Biochemist: The target is a ribbon-helix-helix domain-containing protein from Pseudomonadota, possibly just one domain of it: MCQIFASTDPELFAPVTRSVRIAGVVTSVRLEAMFWSRLDEIAASQQMPTGRFLSVLYDEVVELRGEIGNFASLLRVICCRHAETSAAAAGRRMLDSSAA

The starting design is an 81-residue minibinder: SRAEARAEFERLLARLEALAAEVLAHPGVSSQEKAQTRRSIRKLQRVKRRRDLSAAEYQRYSILIEWLFPRNKEILEEANQ

The two are predicted to dock like this:
Amino acid sequence: MCQIFASTDPELFAPVTRSVRIAGVVTSVRLEAMFWSRLDEIAASQQMPTGRFLSVLYDEVVELRGEIGNFASLLRVICCRHAETSAAAAGRRMLDSSAA
Amino acid sequence: SRAEARAEFERLLARLEALAAEVLAHPGVSSQEKAQTRRSIRKLQRVKRRRDLSAAEYQRYSILIEWLFPRNKEILEEANQ
Repeated sequence: MCQIFASTDPELFAPVTRSVRIAGVVTSVRLEAMFWSRLDEIAASQQMPTGRFLSVLYDEVVELRGEIGNFASLLRVICCRHAETSAAAAGRRMLDSSAA
Repeated sequence: SRAEARAEFERLLARLEALAAEVLAHPGVSSQEKAQTRRSIRKLQRVKRRRDLSAAEYQRYSILIEWLFPRNKEILEEANQ
């Protein structure tokens, strides 16, 4: 699936704040709407709600590093890296499915 | 599939180990950052030895490795200044 929707759609760039319970603390996370859409897709692929996915991800990062600096920045990096990997994988799946 | 997710995790971990070796060998990187890097690698190597992870779990660890790449590159760039 191509992630490129109308890149000029102003709603994709609108900042959105969601409250997420992370390590027992309600934390506000502010990201552009397009990143929330990407996170929702990633969480769905993990078969869990986005809030839980972020909480699990946070705990795993703290376990690996002992701390998290800017969680929003971490999430943006993850979205970008995942999009690159998914685009490559989607291209392979499209070619494979056409070979039926 | 679980096998594909495990293979991708192992591939990403091998690349991270190579970058981490640069961090650990660099004289400009603090001993504290080196200790954190060793801890992260040891944790991920323990994950690699497990056989009970689901595809989703492998994918989450792969996501974490992808985040660690730019973090380690920043550490090296700062140490080179």

Where do they meet?

Structural biologist: On a mostly helical surface. The binder's third helix lies against target Val56, Leu57, Val61, Leu64, Leu74, Val77 and Ile78, with polar Gln46, Glu60, Arg65 and Arg81 nearby. Its second helix reaches target Glu63, Leu64 and Arg65. All the structures and outcomes we discuss are a model's predictions, and none comes from the bench.

Biochemist: We judge each step against the incumbent, the best design so far. Binder Gln36 hydrogen-bonds to the backbone and side chain of target Arg65. Is binding lost with Gln36→Trp?

Structural biologist: Yes, predicted binding declines, and the model cannot place the binder reliably. A bulky indole probably cannot reproduce the amide's hydrogen bonds.

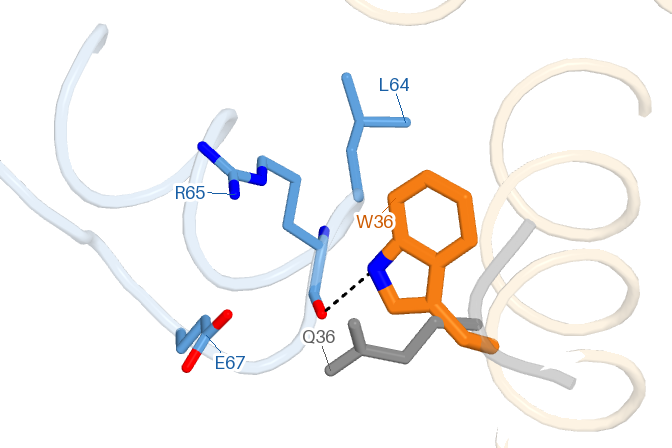
Gln36→Trp beside target Leu64, Arg65 and Glu67, with the old side chain gray, the new one orange and target residues blue. These views use one predicted model apiece and draw its polar contacts as dashes; only those that persist from model to model count as bonds in the text.

Biochemist: Binder Arg39 grazes target Glu63, and binder Glu66 rests against target Arg81. What consequence does Arg39→Ile + Glu66→Tyr have?

Structural biologist: Predicted binding becomes weaker, with no dependable arrangement of the chains. Each substitution removes a charge opposite to its target neighbour's, so either could be responsible.

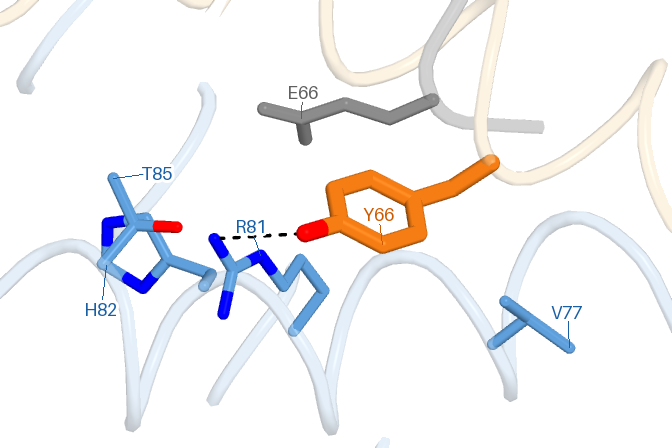
Glu66→Tyr with target Val77, Arg81, His82 and Thr85.

Biochemist: Binder Trp67 covers target Val61, Arg65, Leu74, Val77 and Ile78, while binder Pro70 brushes Val77. Which way does Trp67→Tyr + Pro70→Gln shift affinity?

Structural biologist: Upward; predicted affinity rises, and this becomes the incumbent. Tyr67 keeps target Leu74, Val77 and Ile78, and Gln70 settles against Val77, though binder Gln36 and Ser40 lose hydrogen bonds to the target backbone. The smaller ring may fit better, or removing proline may relax the helix; the pair doesn't tell us which.

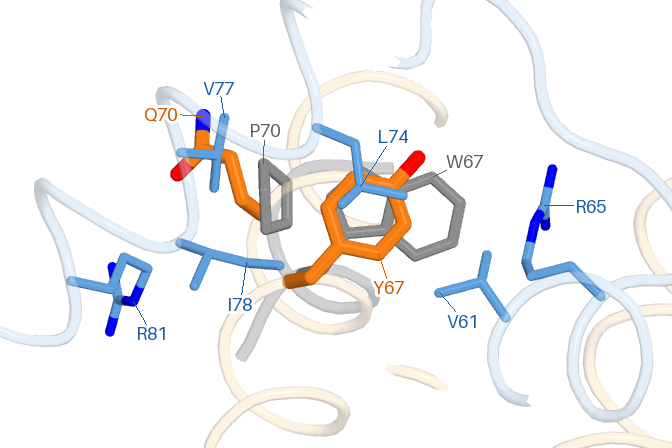
Trp67→Tyr + Pro70→Gln with target Val61, Arg65, Leu74, Val77 and Ile78.

Biochemist: Binder Ile63 leans on target Ile78. Does Ile63→Leu strengthen or weaken the complex?

Structural biologist: It strengthens the modelled complex and is carried forward. Leu63 contacts target His82 as well as Ile78. Elsewhere, binder Arg39 gains contacts with target Arg65 and the Glu63 backbone, while binder Glu66 loses a hydrogen bond to target Thr85. Leucine branches farther from the backbone, which plausibly suits both the helix and this hydrophobic patch.

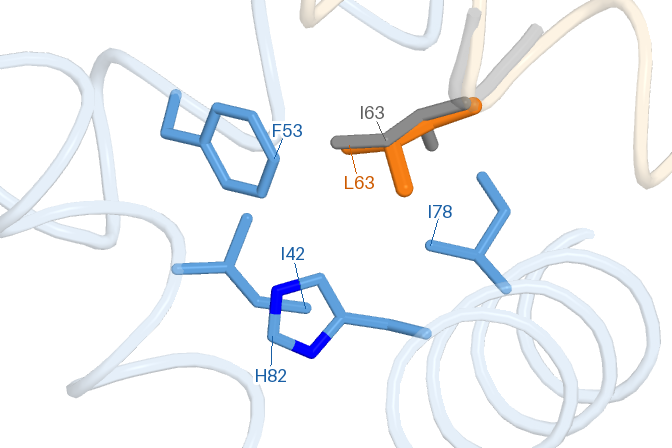
Ile63→Leu with target Ile42, Phe53, Ile78 and His82.

Biochemist: Binder Arg60 hydrogen-bonds to target Gln46, forms a salt bridge with Glu60 and lies along Phe53, Val56 and Leu57. Binder Leu68 touches target Arg65. Predict the consequence of Arg60→Tyr + Leu68→Tyr for engagement.

Structural biologist: Probably much weaker engagement; no trustworthy placement emerges. Tyrosine cannot supply arginine's salt bridge, although the second ring could also be at fault.

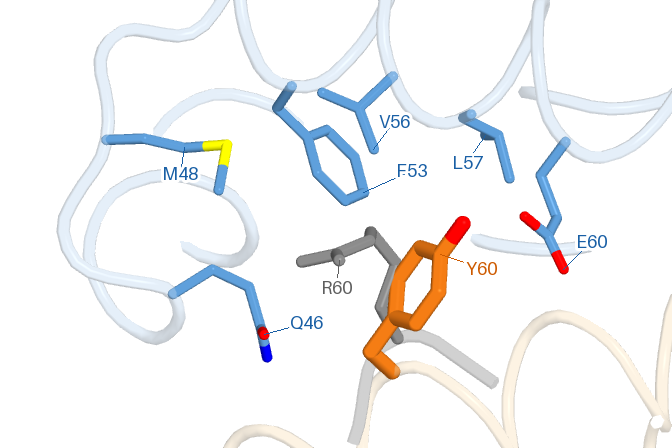
Arg60→Tyr with target Gln46, Phe53, Val56, Leu57 and Glu60.

Biochemist: From those same residues and contacts, is binding lost with Arg60→Met + Leu68→Met?

Structural biologist: Yes, predicted binding declines sharply. Met68 touches target Leu64 and Arg65, but Met60 only skims Gln46, Val56 and Glu60, and hydrogen bonds along the binder's second helix reshuffle. A flexible chain without the charged tip seems insufficient at 60.

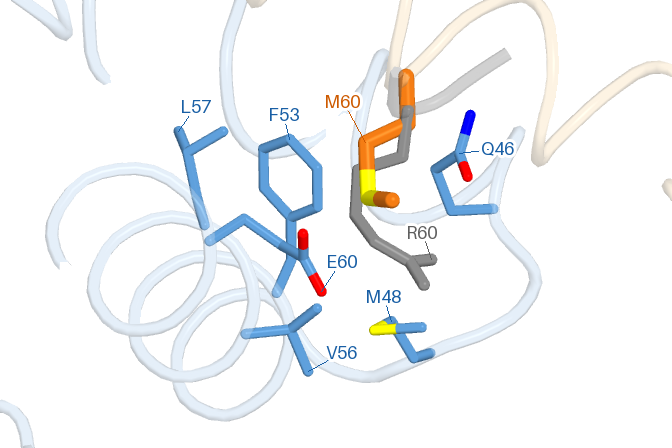
Arg60→Met with target Gln46, Val56 and Glu60.

Biochemist: Binder Ala56 makes a backbone hydrogen bond to target Gln46, which also partners binder Arg60. What consequence does Ala56→Asp + Arg60→Lys have?

Structural biologist: Predicted binding becomes much weaker. Lys60 keeps the salt bridge to target Glu60 but loses the Gln46 hydrogen bond and the hydrophobic packing. Asp56 makes only glancing contact with target Ser45 and Gln46. Charge alone may not replace arginine's broad guanidinium group, though aspartate could share the blame.

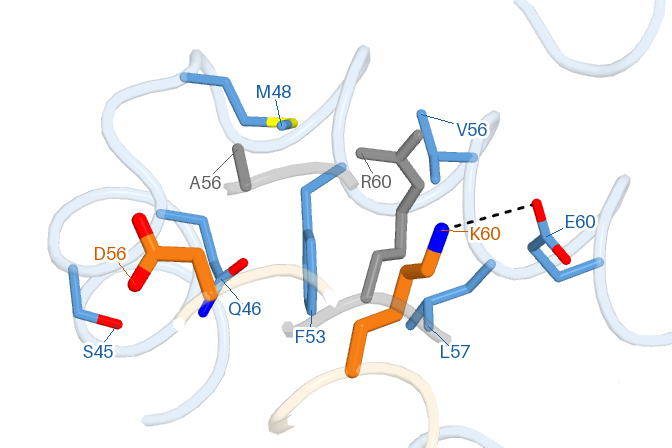
Ala56→Asp + Arg60→Lys with target Ser45, Gln46, Phe53, Val56 and Glu60.

Biochemist: Binder Ser40 touches target Leu64 and shares a backbone hydrogen bond with it; binder Leu63 meets target Ile78 and His82. Which way does Ser40→Ala + Leu63→Trp shift affinity?

Structural biologist: Neither direction; predicted affinity is about the same, so the incumbent stays. Ala40 preserves both interactions, which need no hydroxyl. Trp63 spans target Ile42, Gln46, Phe53 and Ile78, but binder Leu64 loses target Leu57. There appears to be room for a large ring, without a net benefit.

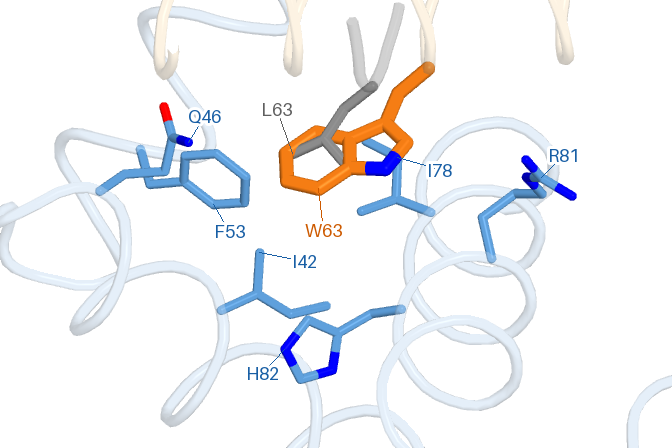
Leu63→Trp with target Ile42, Gln46, Phe53 and Ile78.

Biochemist: Binder Asn72 has no consistent partner on the target. Does Asn72→Asp strengthen or weaken the complex?

Structural biologist: It does neither appreciably in the model, and isn't kept. Asp72 only just reaches target Arg65, probably too peripherally to form a useful ion pair.

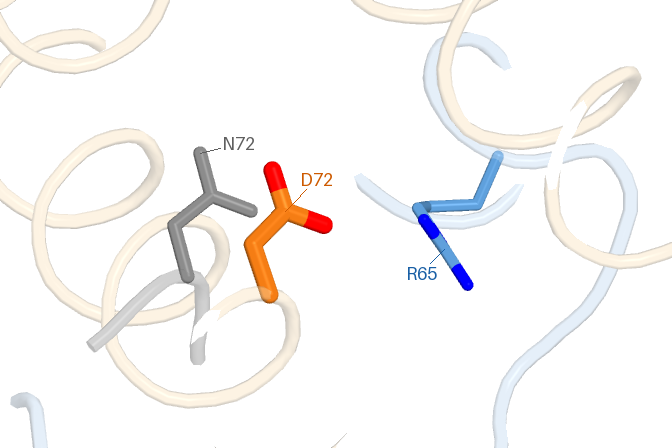
Asn72→Asp with target Arg65.

Biochemist: Take binder Ala56, with its backbone bond to target Gln46, and binder Leu63, on target Ile78 and His82. What should Ala56→Ile + Leu63→Glu do to engagement?

Structural biologist: Probably weaken it greatly, and the binder's position becomes uncertain. Putting a carboxylate against a hydrophobic patch is a likely cost, but Ile56 isn't tested separately.

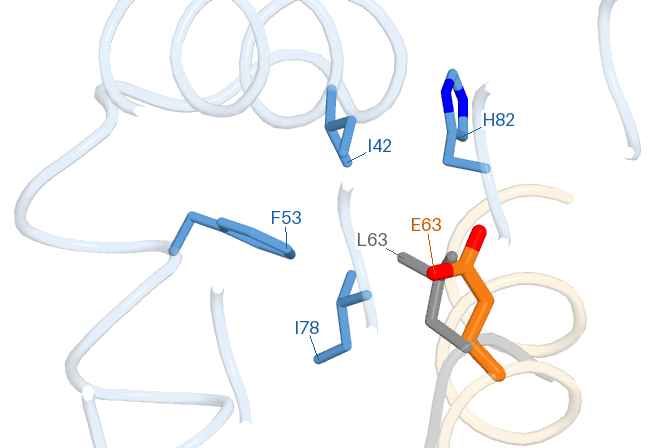
Leu63→Glu with target Ile42, Phe53, Ile78 and His82.

Biochemist: Binder Arg60 links target Gln46 and Glu60, and binder Tyr67 now rests on target Leu74 and Val77. Is binding lost with Arg60→His + Tyr67→Arg?

Structural biologist: Yes, predicted binding falls steeply, and the binder docks differently. His60 hydrogen-bonds to target Gln46 and touches Met48 and Val56, while Arg67 moves to target Leu64. Losing both the salt bridge and the aromatic packing plausibly unseats the helix.

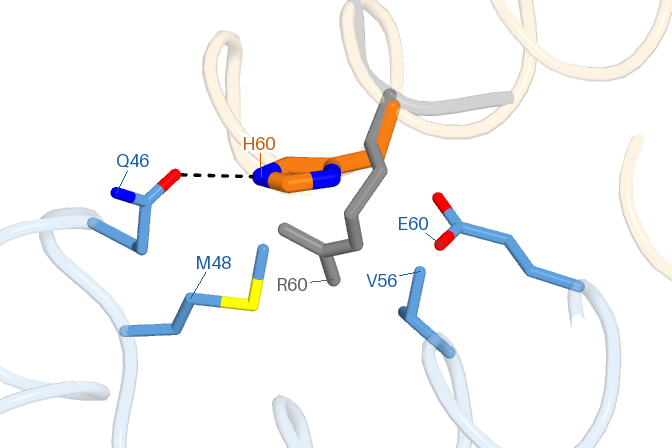
Arg60→His with target Gln46, Met48, Val56 and Glu60, the old binder overlaid on the variant's pose.

Biochemist: Beside binder Leu63 and its Ile78 and His82 contacts, binder Leu64 nestles against target Leu57, Glu60 and Leu64. What consequence does Leu63→Asn + Leu64→Lys have?

Structural biologist: Predicted binding becomes far weaker, without a credible docking geometry. Both replacements are polar, so the helix probably loses much of its hydrophobic footing, even with target Glu60 near the lysine.

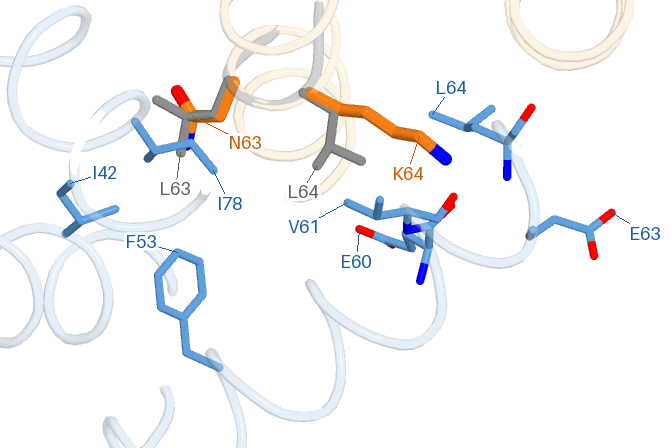
Leu63→Asn + Leu64→Lys, overlaid on the earlier design's pose, with target Phe53, Glu60, Val61, Leu64 and Ile78.

Biochemist: Binder Arg60 reaches target Gln46, Glu60 and the hydrophobic residues between; binder Leu63 sits on target Ile78 and His82. Which way does Arg60→Ser + Leu63→Trp shift affinity?

Structural biologist: Downward; predicted affinity drops a long way, and the pose is unresolved. Since Trp63 is tolerated alongside Ala40, suspicion falls on Ser60, which is uncharged and too short to span arginine's partners.

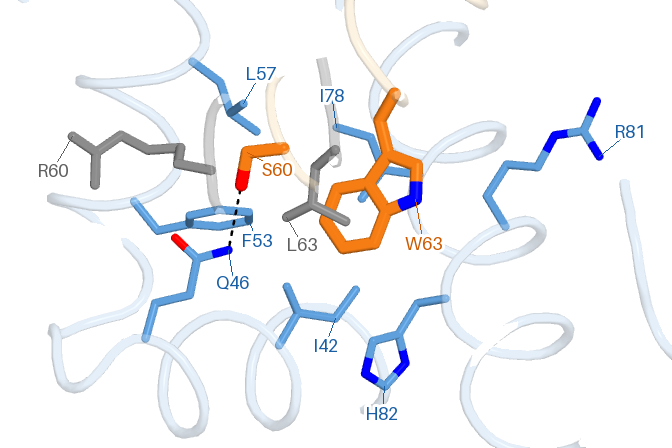
Arg60→Ser + Leu63→Trp with target Ile42, Gln46, Phe53, Leu57 and Ile78.

Biochemist: Binder Ala56 holds target Gln46 through its backbone. Does Ala56→Glu alone strengthen or weaken the complex?

Structural biologist: Neither, as modelled, so alanine remains. Glu56 retains the hydrogen bond and adds some packing against target Gln46. A backbone interaction can evidently survive a change of side chain here.

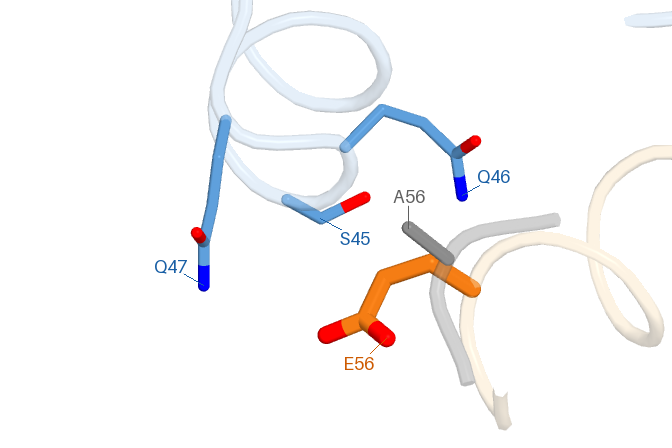
Ala56→Glu with target Ser45, Gln46 and Gln47.

Biochemist: Binder Gln32 lightly contacts target Glu67, and binder Leu63 still covers target Ile78 and His82. Predict the consequence of Gln32→His + Leu63→Asn for engagement.

Structural biologist: Probably far weaker engagement, with no reliable pose. Gln32 has little contact to lose, so I suspect Asn63. That fits the other polar replacements at 63, although each comes with a second substitution.

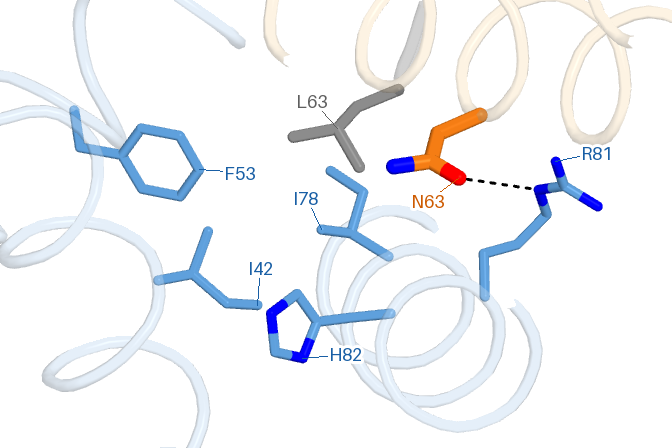
Leu63→Asn with target Ile42, Phe53, Ile78 and His82.

Biochemist: Binder Val47 makes no lasting target contact, and binder Arg71 sits near target Arg65, another positive charge. Is binding lost with Val47→Ile + Arg71→Glu?

Structural biologist: No, predicted binding improves, making this the incumbent. Glu71 forms a salt bridge with target Arg65, while Ile47 just reaches target Leu64. Binder Tyr61 gains target Glu60, binder Leu64 gains target Leu74, and binder Ser40 trades packing on target Leu64 for a hydrogen bond to its backbone. Turning repulsion into attraction is the natural explanation, but Ile47 may contribute.

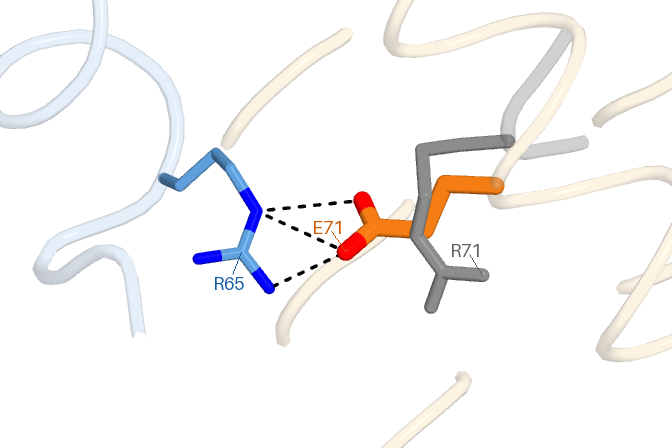
Arg71→Glu with target Arg65.

Biochemist: Binder Leu44 lies against target Leu64. What consequence does Leu44→Phe have?

Structural biologist: Predicted binding becomes much weaker. Phe44 still meets target Leu64, yet binder Arg39 loses its contacts with target Glu63 and Arg65, and binder Arg60 packs less against target Glu60. The local contact doesn't explain the drop; perhaps the larger ring nudges the helices out of position.

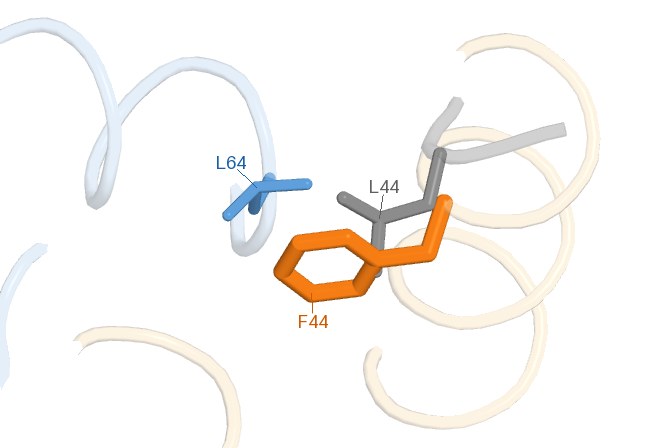
Leu44→Phe with target Leu64.

Biochemist: Binder Arg60 retains its polar links to target Gln46 and Glu60 and its packing on Phe53, Val56 and Leu57; binder Leu68 touches target Arg65. Which way does Arg60→Phe + Leu68→Met shift affinity?

Structural biologist: Downward; predicted affinity drops markedly. Phe60 touches the same residues, but without the hydrogen bond or salt bridge. Met68 hardly reaches target Leu64 and Arg65, and binder Leu64 loses packing. New polar contacts from binder Glu33 and Lys43 don't compensate. Covering the surface seems inadequate without arginine's polar bonds, though Met68 may also cost something.

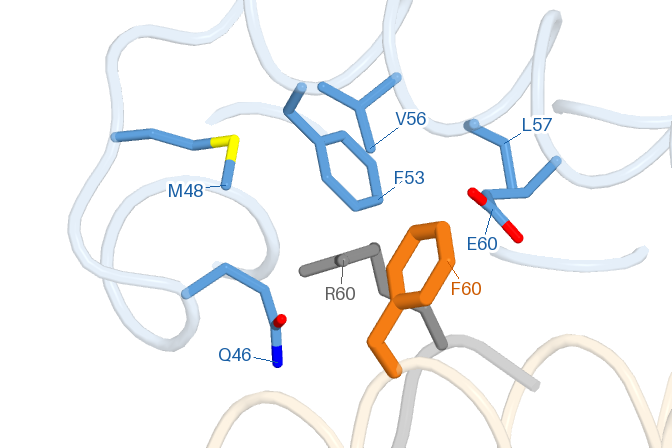
Arg60→Phe with target Gln46, Phe53, Val56, Leu57 and Glu60.

Biochemist: Which design is best overall?

Structural biologist: The one carrying Val47→Ile + Ile63→Leu + Trp67→Tyr + Pro70→Gln + Arg71→Glu. Its interface is confidently modelled, and its predicted binding is far better than the starting design's: SRAEARAEFERLLARLEALAAEVLAHPGVSSQEKAQTRRSIRKLQRIKRRRDLSAAEYQRYSLLIEYLFQENKEILEEANQ

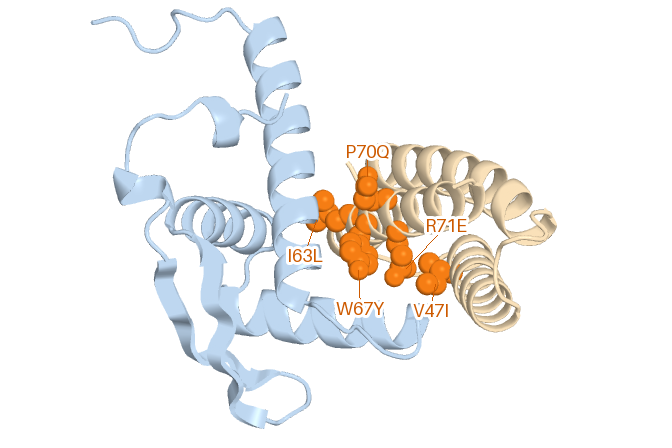
The final complex, with the target pale blue, the binder pale orange and side chains that differ from the start as orange spheres.

Biochemist: So what does this target want from a binder?

Structural biologist: The predictions favor a hydrophobic helical face bordered by matched polar groups. Binder Arg60 appears central, joining target Gln46 and Glu60 while lying across Phe53, Val56 and Leu57. Every variant replacing it fares far worse, although all carry another substitution.

Next to it, they favor leucine at binder 63 against target Ile78, leucine at 64 against target Leu57, Val61, Leu64 and Leu74, and tyrosine at 67, introduced together with Gln70, over target Ile68, Leu74 and Val77. Around the edge, binder Glu66 and Glu71 pair with target Arg81 and Arg65. On the second helix, binder Gln36, Arg39 and Ser40 hydrogen-bond to the target backbone from Glu63 to Arg65, and binder Lys43 pairs with target Glu63.

The predictions argue against polar side chains at binder 63 and 64, a positive charge facing target Arg65, tryptophan at 36 and phenylalanine at 44. Extra contact alone, as with Glu56 or Asp72, brings no predicted gain.